# Tuning a minibinder against a Porphyromonas levii response regulator

The target is a response regulator from Porphyromonas levii.

Target sequence: MYRSIIIGNSFSKALMLKEKIMAMNTDLQRPEINKSTTQGDKLALLSGYDIAFIYLDGENAFGLLQQLPAERNFEVIFISEKFQLDYAIKALKLSVADYITTPIKNTDLEKAINKSIEIIKLKRHKKLPFYNNTKSLPPPTQNI

Starting minibinder: MISEEEREFFEVLLDHFRKGKVNQRIIIKADEAAKEKGKEISVKDLLKYIAKAFKEGIPNEEIIERLEKFLKQ

Structure prediction before any mutation:
């Protein structure tokens, strides 16, 4: 099971997304909602999760996007009320797993979640020495 | 004449095609958004081409060449 967090300016939108995710048959645990109103170190908070859903509408999202590194230990899904090219550019530059517009379709949300999990699985497999080095050290007595 | 924002989008997209890290859903959304009134026809045609070409499995090298030619203008 994977841990996820929802970041946004509207608690009611975040709650609706959480309920939508809980109604799906996915490998996510119950999403947490960031209730903090402070502009503290959200990167440290997000690093405790596997997937972050970030609503891009509002001033708090832009500050977070400036601090978000391209290489990180969690996957990101952007959500906005309408497609904006500057958000798409940031999504590409930050290698986010997906960018969804509202109203959120269940199929789009499910695909975004499954893609995020697939990326997480691939990254974890590549980091394991056993999987990354199936042809480990050279054979000590290989004769050709 | 395309906007600086549109040029930046295509430059980032080109970089991602070169790295094999293209996000299909962002391309599809960009193509849908470009059908709005006021976009230059060359931008609309390029996005339509890329969206279709990527969906149909056209080799990245061909898409890269088209992007490079467009951005040289």
């Amino acid at each position: 099971m994977y841990r996820s967090i929802i970041i946004g300016n509207s608690f009611s939108k975040a709650l609706m997304l959480k309920e939508k995710i809980m109604a799906m048959n996915t490998d996510l645990q119950r999403p947490e909602i960031n209730k903090s109103t402070t502009q503290g170190d959200k990167l440290a908070l997000l690093s405790g999760y596997d997937i972050a859903f970030i609503y891009l509408d509002g001033e708090n999202a832009f500050g977070l996007l400036q601090q978000l590194p391209a290489e990180r230990n969690f996957e990101v899904i952007f959500i906005s009320e309408k497609f904006q090219l500057d958000y798409a550019i940031k999504a590409l530059k930050l290698s986010v797993a997906d960018y969804i517009t509202t109203p959120i379709k269940n199929t789009d949300l499910e695909k975004a979640i499954n893609k995020s999990i697939e990326i997480i699985k691939l990254k974890r497999h590549k980091k394991l020495p056993f999987y990354n080095n199936t042809k480990s050290l050279p054979p000590p007595t290989q004769n050709i | 004449m395309i906007s600086e924002e549109e040029r930046e989008f295509f430059e980032v997209l080109l970089d991602h095609f070169r790295k094999g890290k293209v996000n299909q859903r962002i391309i599809i959304k960009a193509d849908e958004a470009a059908k709005e009134k006021g976009k230059e026809i060359s931008v609309k045609d390029l996005l339509k081409y890329i969206a279709k070409a990527f969906k149909e499995g056209i080799p990245n090298e061909e898409i890269i060449e088209r992007l490079e030619k467009f951005l040289k203008q």

Every structure and binding outcome here is a computed prediction, and nothing has been measured.

## Trial 1: E5P+E6R+R25Y

With E5P+E6R+R25Y, the modelled complex seems far more loosely bound, so the starting sequence remains the working design. In the binder's first helix, E5 and E6 lie against target L85, with E5 close to the target's equally negative D86. In helix 2, R25 forms salt bridges with target D98 and D108.

The variant cannot be placed reliably on the target. Tyrosine lacks the charge for those bridges and proline can disturb a helix, but the three effects cannot be separated.

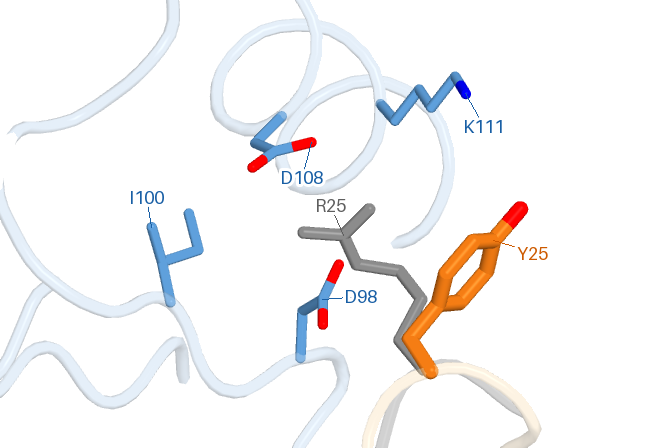
R25Y overlaid on the earlier pose, with the old side chain in gray, the new one in orange and target D98, I100, D108 and K111 in blue. Dashes in these pictures mark polar contacts in a single prediction; some don't hold up in repeat predictions, and the text doesn't count them.

## Trial 2: H16Q

After H16Q, the predicted affinity for the target is higher, and the mutation joins the working design. H16, in helix 1, rests on target L92 and hydrogen-bonds to its backbone, whereas glutamine only grazes it. Elsewhere, binder I26 gains contact with target D98, and binder R25 loses its salt bridge to target D108. These contacts do not readily explain the gain.

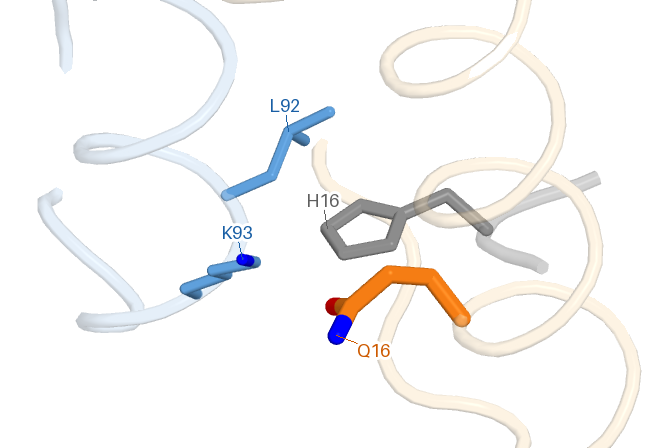
H16Q beside target L92 and K93.

## Trial 3: I26N

Per the model, binding after I26N falls far below that of the working design, so isoleucine stays. I26 reaches from helix 2 to target L92, D98 and Y99, and with asparagine no dependable binding arrangement emerges. The two side chains are similar in size, which suggests that this spot needs a nonpolar surface.

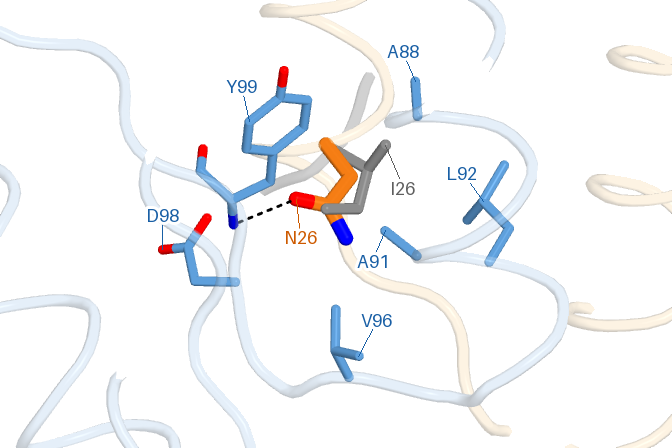
I26N among target A88, A91, L92, V96, D98 and Y99.

## Trial 4: L13E+N23Y+K29N

With L13E+N23Y+K29N, the complex is predicted to be much more loosely bound, and all three are dropped. In the working design, L13 in helix 1 skims target L92, and loop residue N23 hydrogen-bonds to the backbone of target V96 and A97. K29 in helix 2 touches target F83 and pairs with target D108.

The variant's position on the target is uncertain. A new charge beside a leucine, the loss of the loop's amide and the removal of a salt bridge could each contribute.

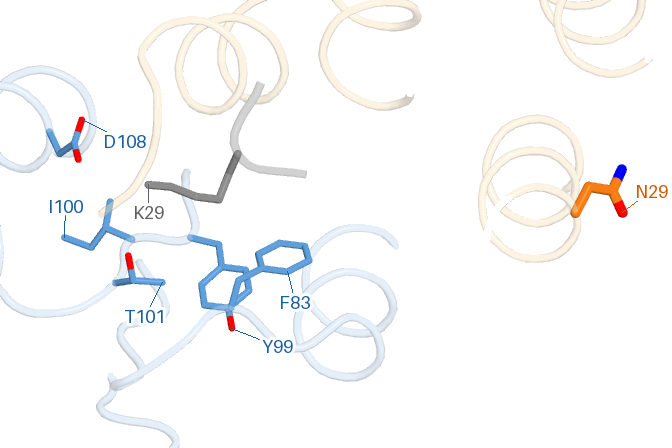
K29N overlaid on the earlier pose, near target F83, Y99, I100, T101 and D108.

## Trial 5: Q24E

After Q24E, the computed affinity is lower, and the working design keeps Q24. Neither side chain at this helix 2 position makes lasting contact with the target. Binder R25 regains its bridge to target D108, but binder I26 loses target D98, and binder K37 comes near the target's similarly charged K82. The cost of the new acid may therefore be indirect.

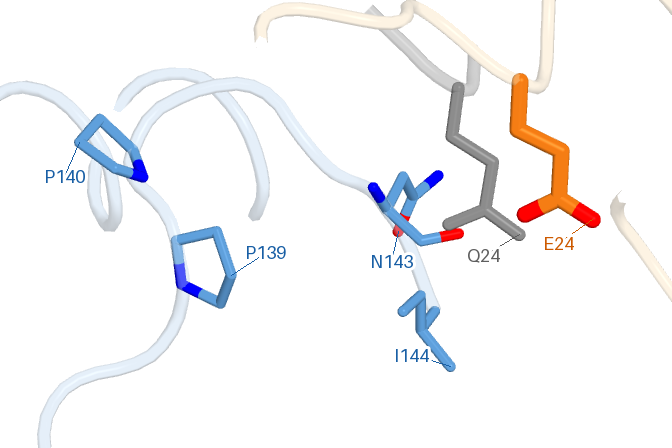
Q24E with target P139, P140, N143 and I144.

## Trial 6: A30Q

Modelled binding after A30Q moves sharply downward, so alanine stays. A30 in helix 2 sits against target F83, and glutamine touches the same ring. The contacts alone do not explain so large a loss, though one possibility is that a small side chain lets the helix approach the ring more comfortably.

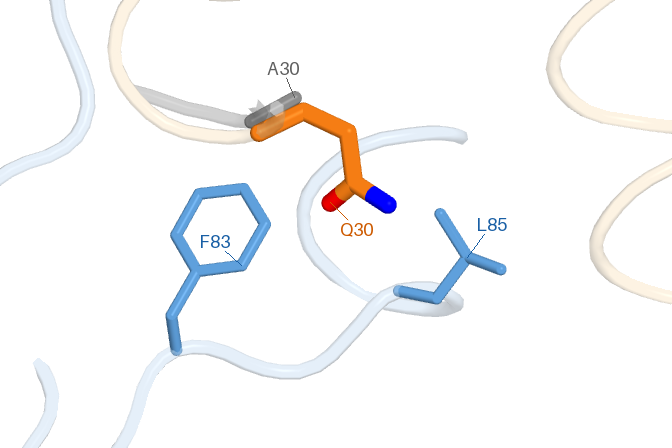
A30Q next to target F83 and L85.

## Trial 7: K29N

With K29N alone, the predicted complex seems more loosely bound, and the mutation is set aside. Asparagine keeps lysine's contact with target F83 but loses the salt bridge to target D108. The binder also shifts: its R25 pairs with target D108 and leaves target K111, its Q16 settles against target L92, and its I26 leaves target D98. A long, positive side chain plausibly suits position 29 because it can reach both the ring and the acid.

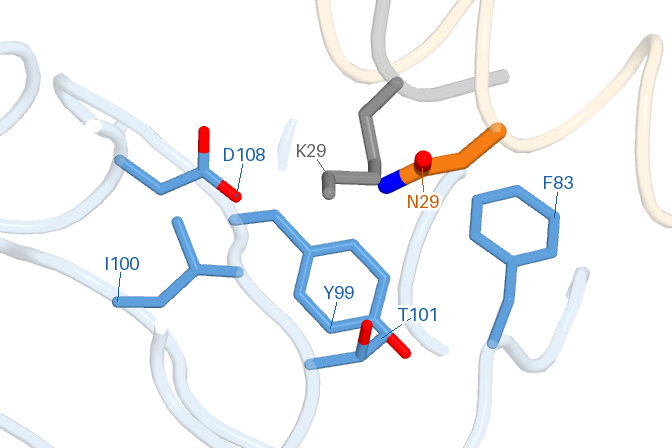
K29N with target F83, Y99, I100, T101 and D108.

## Trial 8: G20I+I26R+N60S

After G20I+I26R+N60S, the expected affinity is far lower, leaving the working design unchanged. G20 in a loop and N60 in helix 4 have no regular target partners, while I26 meets target L92, D98 and Y99. No trustworthy pose is found for the variant. Putting a charge in place of the nonpolar I26 is the likeliest cause, in line with I26N, though the other mutations could affect the binder's fold.

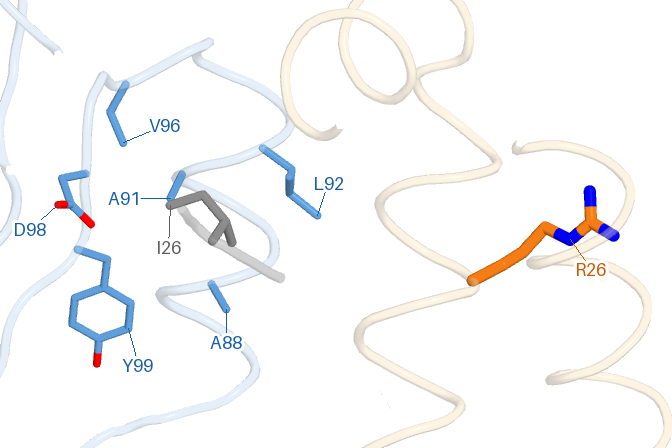
I26R overlaid on the earlier pose, among target A88, A91, L92, V96, D98 and Y99.

## Trial 9: E5K+N23W

Per the model, binding after E5K+N23W moves downward, and neither mutation is kept. Lysine at binder position 5 turns a repulsion from target D86 into a salt bridge and also reaches target I89. Tryptophan at 23 lies against target L92, S95 and V96 but gives up asparagine's hydrogen bonds to the target backbone.

The binder shifts, its I26 losing target D98 as its R25 regains target D108. The bulky ring may cost more than the new charge pairs return.

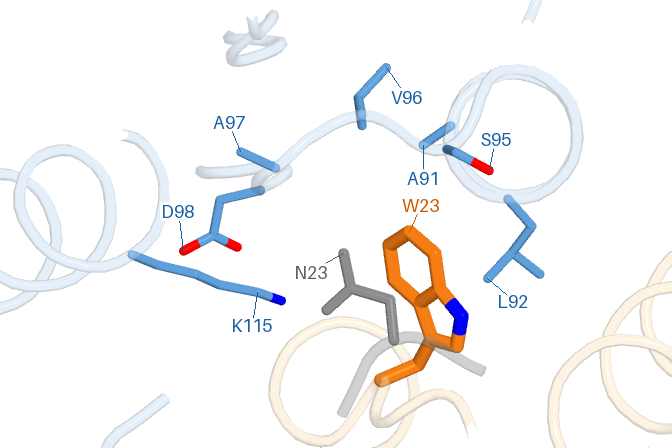
N23W near target L92, S95, V96, A97 and K115.

## Trial 10: A33N

With A33N, the modelled complex seems about as tightly bound, so the working design stays as it is. Both side chains touch target F83 from helix 2. Binder Q16 gains closer contact with target L92 and a hydrogen bond to its backbone, and binder I26 reaches target A88, without a clear benefit. Position 33 appears to have room for an amide.

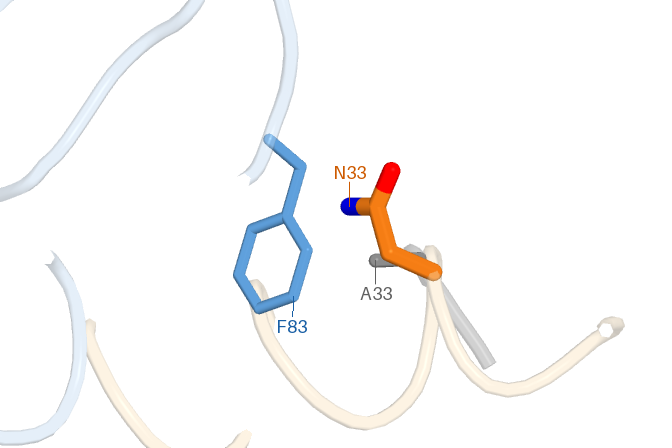
A33N beside target F83.

## Trial 11: E6R+E8V+K55A

After E6R+E8V+K55A, the predicted affinity is much lower, and the set is discarded. In helix 1, arginine at 6 keeps little of glutamate's contact with target L85. Valine at 8 still touches target I89 but loses the salt bridge to target K93. Position 55, in helix 3, stays off the interface. The binder moves on the target, perhaps because helix 1 has lost some support, but no single mutation can be blamed.

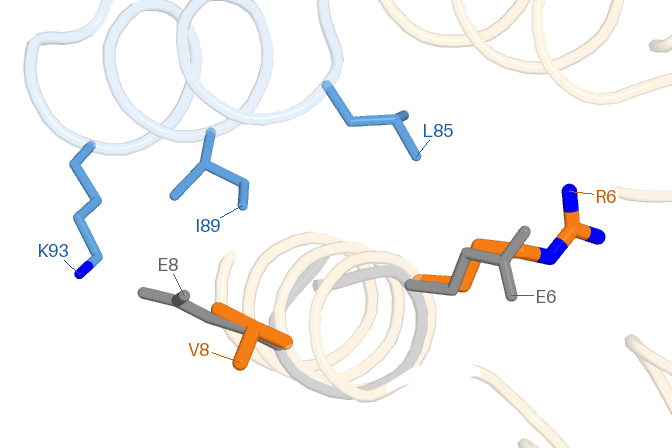
E8V and E6R with target L85, I89 and K93.

## Trial 12: V12S

Computed binding after V12S drops steeply relative to the working design, so the mutation is rejected. V12 in helix 1 nestles against target L92 and K93, and the serine variant has no well-defined placement. A likely reason is that a hydroxyl gives up favorable contact with water and gets little back from a leucine.

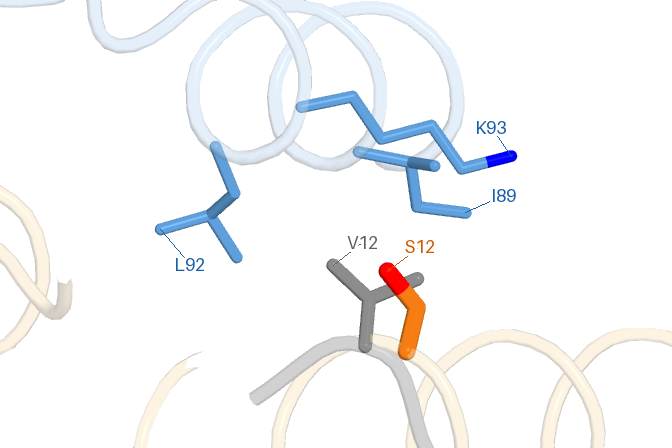
V12S overlaid on the earlier pose, beside target I89, L92 and K93.

## Trial 13: V12A+N23H

With V12A+N23H, the predicted complex seems more tightly bound, and both mutations enter the working design. Alanine at 12 keeps target L92 and lets go of target K93. Histidine at 23 exchanges asparagine's backbone hydrogen bonds for contact with that same leucine.

The binder resettles. Its Q16 now rests on target L92 and hydrogen-bonds to the backbone there, and its E8 lies along target K93. Binder E6 leaves target L85, and binder R25 moves away from the target's positive K111. Set beside V12S, this suggests that position 12 can be small if it stays nonpolar, although the gain belongs to the pair.

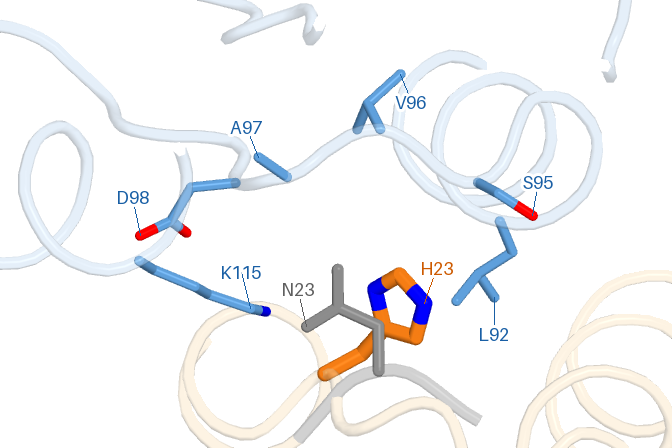
N23H among target L92, S95, V96, A97, D98 and K115.

## Trial 14: K21R+A33Q+E40P

After K21R+A33Q+E40P, the computed affinity is higher, and all three are carried forward. Loop residue K21 only brushes target S95. Arginine lies against that serine, hydrogen-bonds to its backbone and forms a salt bridge with target E75, though it also nears the target's positive K123.

Glutamine at 33 keeps alanine's contact with target F83 and adds a hydrogen bond to its backbone. Loop position 40 has no stable target contact before or after. The new polar bonds are a plausible source of the gain, but none of these mutations is tested alone.

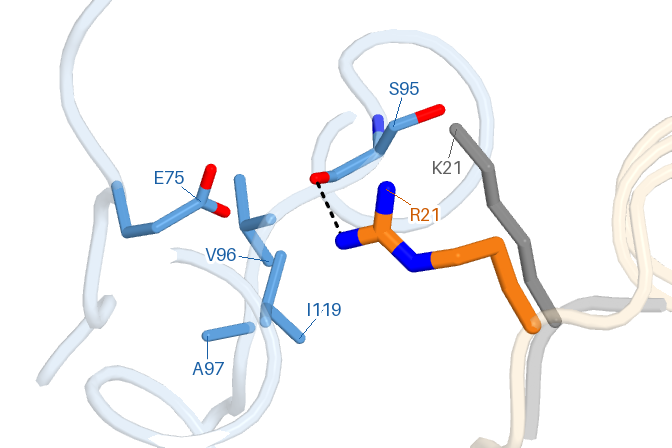
K21R with target E75, S95, V96, A97 and I119.

## Trial 15: A12L+R21E

Per the model, binding after A12L+R21E moves downward, so A12 and R21 remain. Leucine spreads beyond target L92 to target I89 and K93, yet its binder neighbors lose contacts: E8 with target K93, F9 with target A88 and L13 with target L92. Glutamate at 21 loses all of arginine's interactions. Crowding along helix 1 and an acid facing target E75 are both reasonable explanations.

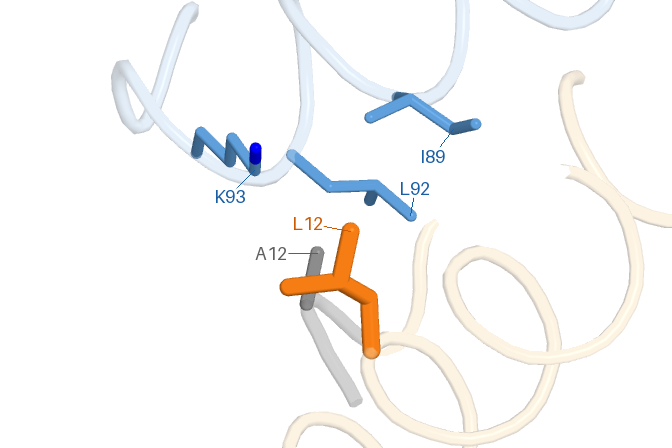
A12L beside target I89, L92 and K93.

## Trial 16: E8D

With E8D, the modelled complex seems about as tightly bound, and the working design keeps E8. The shorter aspartate still touches target I89 but no longer contacts or bridges to target K93. That salt bridge therefore looks dispensable, at least while position 8 stays acidic.

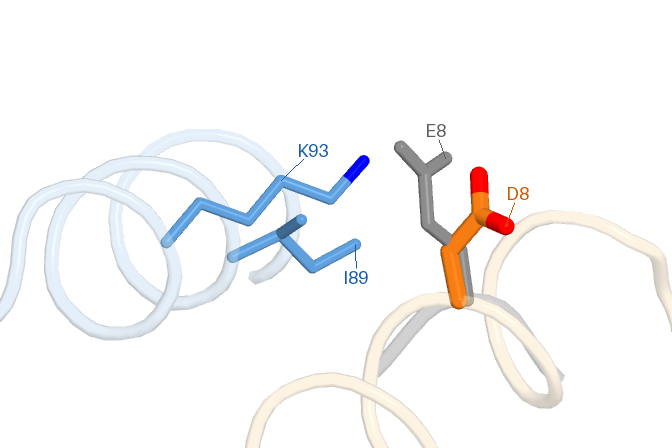
E8D with target I89 and K93.

## Trial 17: E8K+L13A

After E8K+L13A, the expected affinity is far lower, and neither mutation is adopted. Lysine at 8 loses the pairing with target K93 and hardly reaches target I89. Alanine at 13 retains little of the contact that leucine now makes with target L92. Since E8D sheds the salt bridge harmlessly, the reversed charge, the thinner nonpolar contact or both seem likelier causes.

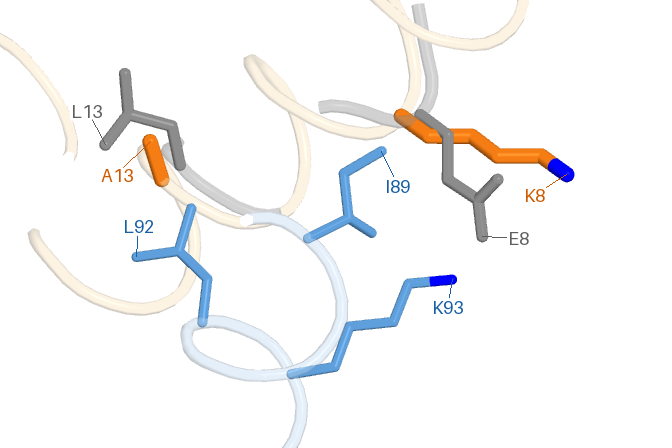
E8K and L13A with target I89, L92 and K93.

## Trial 18: E5K+V22W

Predicted binding after E5K+V22W moves neither clearly up nor down, so the working design stands. E5 touches only target L85, while lysine adds target I89 and a salt bridge with target D86. In the binder's loop, tryptophan at 22 preserves valine's backbone hydrogen bond to target K115 and adds contact with target P139. These extra contacts bring no net benefit, for reasons the structure leaves unclear.

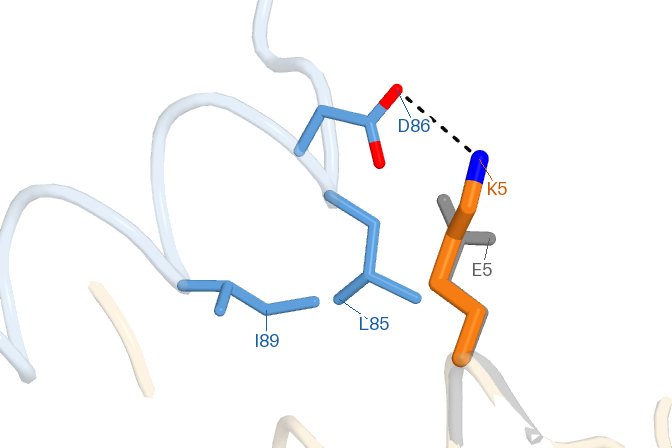
E5K near target L85, D86 and I89, with the old binder overlaid on the new pose.

## Trial 19: I2L+F10Y+Q33E

With I2L+F10Y+Q33E, the computed complex seems more loosely bound, and the mutations are not kept. Binder positions 2, near the chain's start, and 10, in helix 1, make no consistent target contact in either form. Glutamate at 33 loses the backbone hydrogen bond to target F83 and most of its contact there. Binder A30 also leaves that residue, and binder R25 loses a hydrogen bond to the backbone of target D108.

Q33E is the natural suspect, since a carboxylate cannot donate a hydrogen bond as an amide can, but this trial does not isolate it.

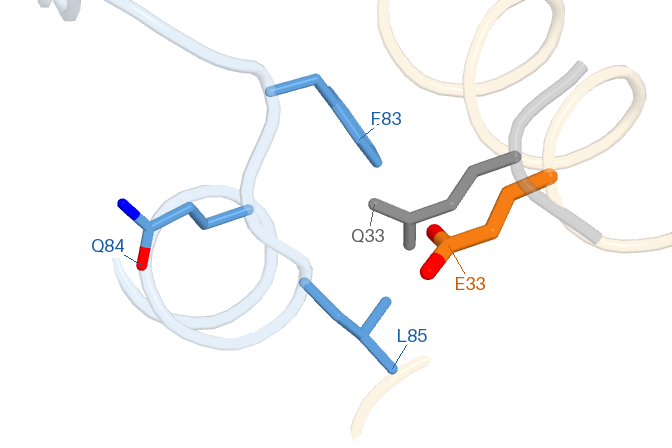
Q33E beside target F83, Q84 and L85.

## The final design

The best design is the one from trial 14. It carries V12A+H16Q+K21R+N23H+A33Q+E40P and is predicted to bind far better than the start.

Final sequence: MISEEEREFFEALLDQFRKGRVHQRIIIKADEQAKEKGKPISVKDLLKYIAKAFKEGIPNEEIIERLEKFLKQ

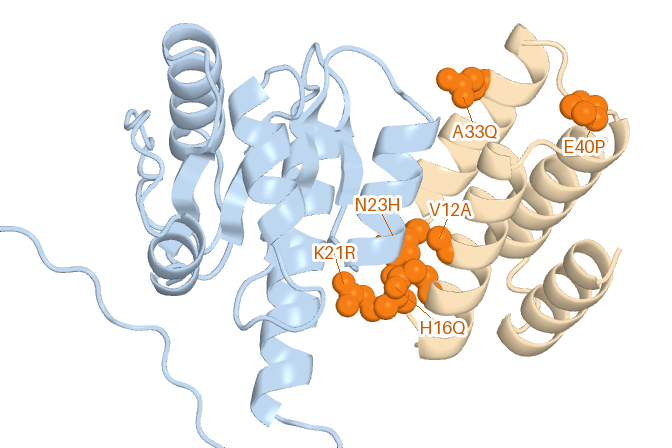
The whole final complex, with the target in pale blue, the binder in pale orange and side chains that differ from the start as orange spheres.

## What this target wants from a binder

The predictions favor nonpolar cover for the target helix bearing L85, A88, I89 and L92. Binder F9, never mutated here, spans that face, while binder A12, L13, Q16, H23 and I26 gather around target L92. Isoleucine suits position 26, a small nonpolar side chain suits 12, and glutamine does better than histidine at 16. Against target F83, the favored binder residues are lysine at 29, alanine at 30 and a glutamine at 33 that can reach the target backbone.

Around this core, the predictions favor complementary charges: binder R21 facing target E75, binder R25 facing target D98 and D108, and an acid at binder position 8 near target K93. Support for several choices, including A12, R21, H23, R25 and Q33, comes only from combined mutations.

The clearest things to avoid in the binder are polar replacements at 12 or 26, a larger side chain such as glutamine at 30, an acid at 24 and asparagine at 29. Combined trials also caution against reversing the charge at 8 or 21, trimming or charging L13, placing tyrosine or tryptophan at 23, and making 33 acidic. An extra salt bridge does not by itself promise higher predicted affinity, so the fit around target L92 and F83 comes first.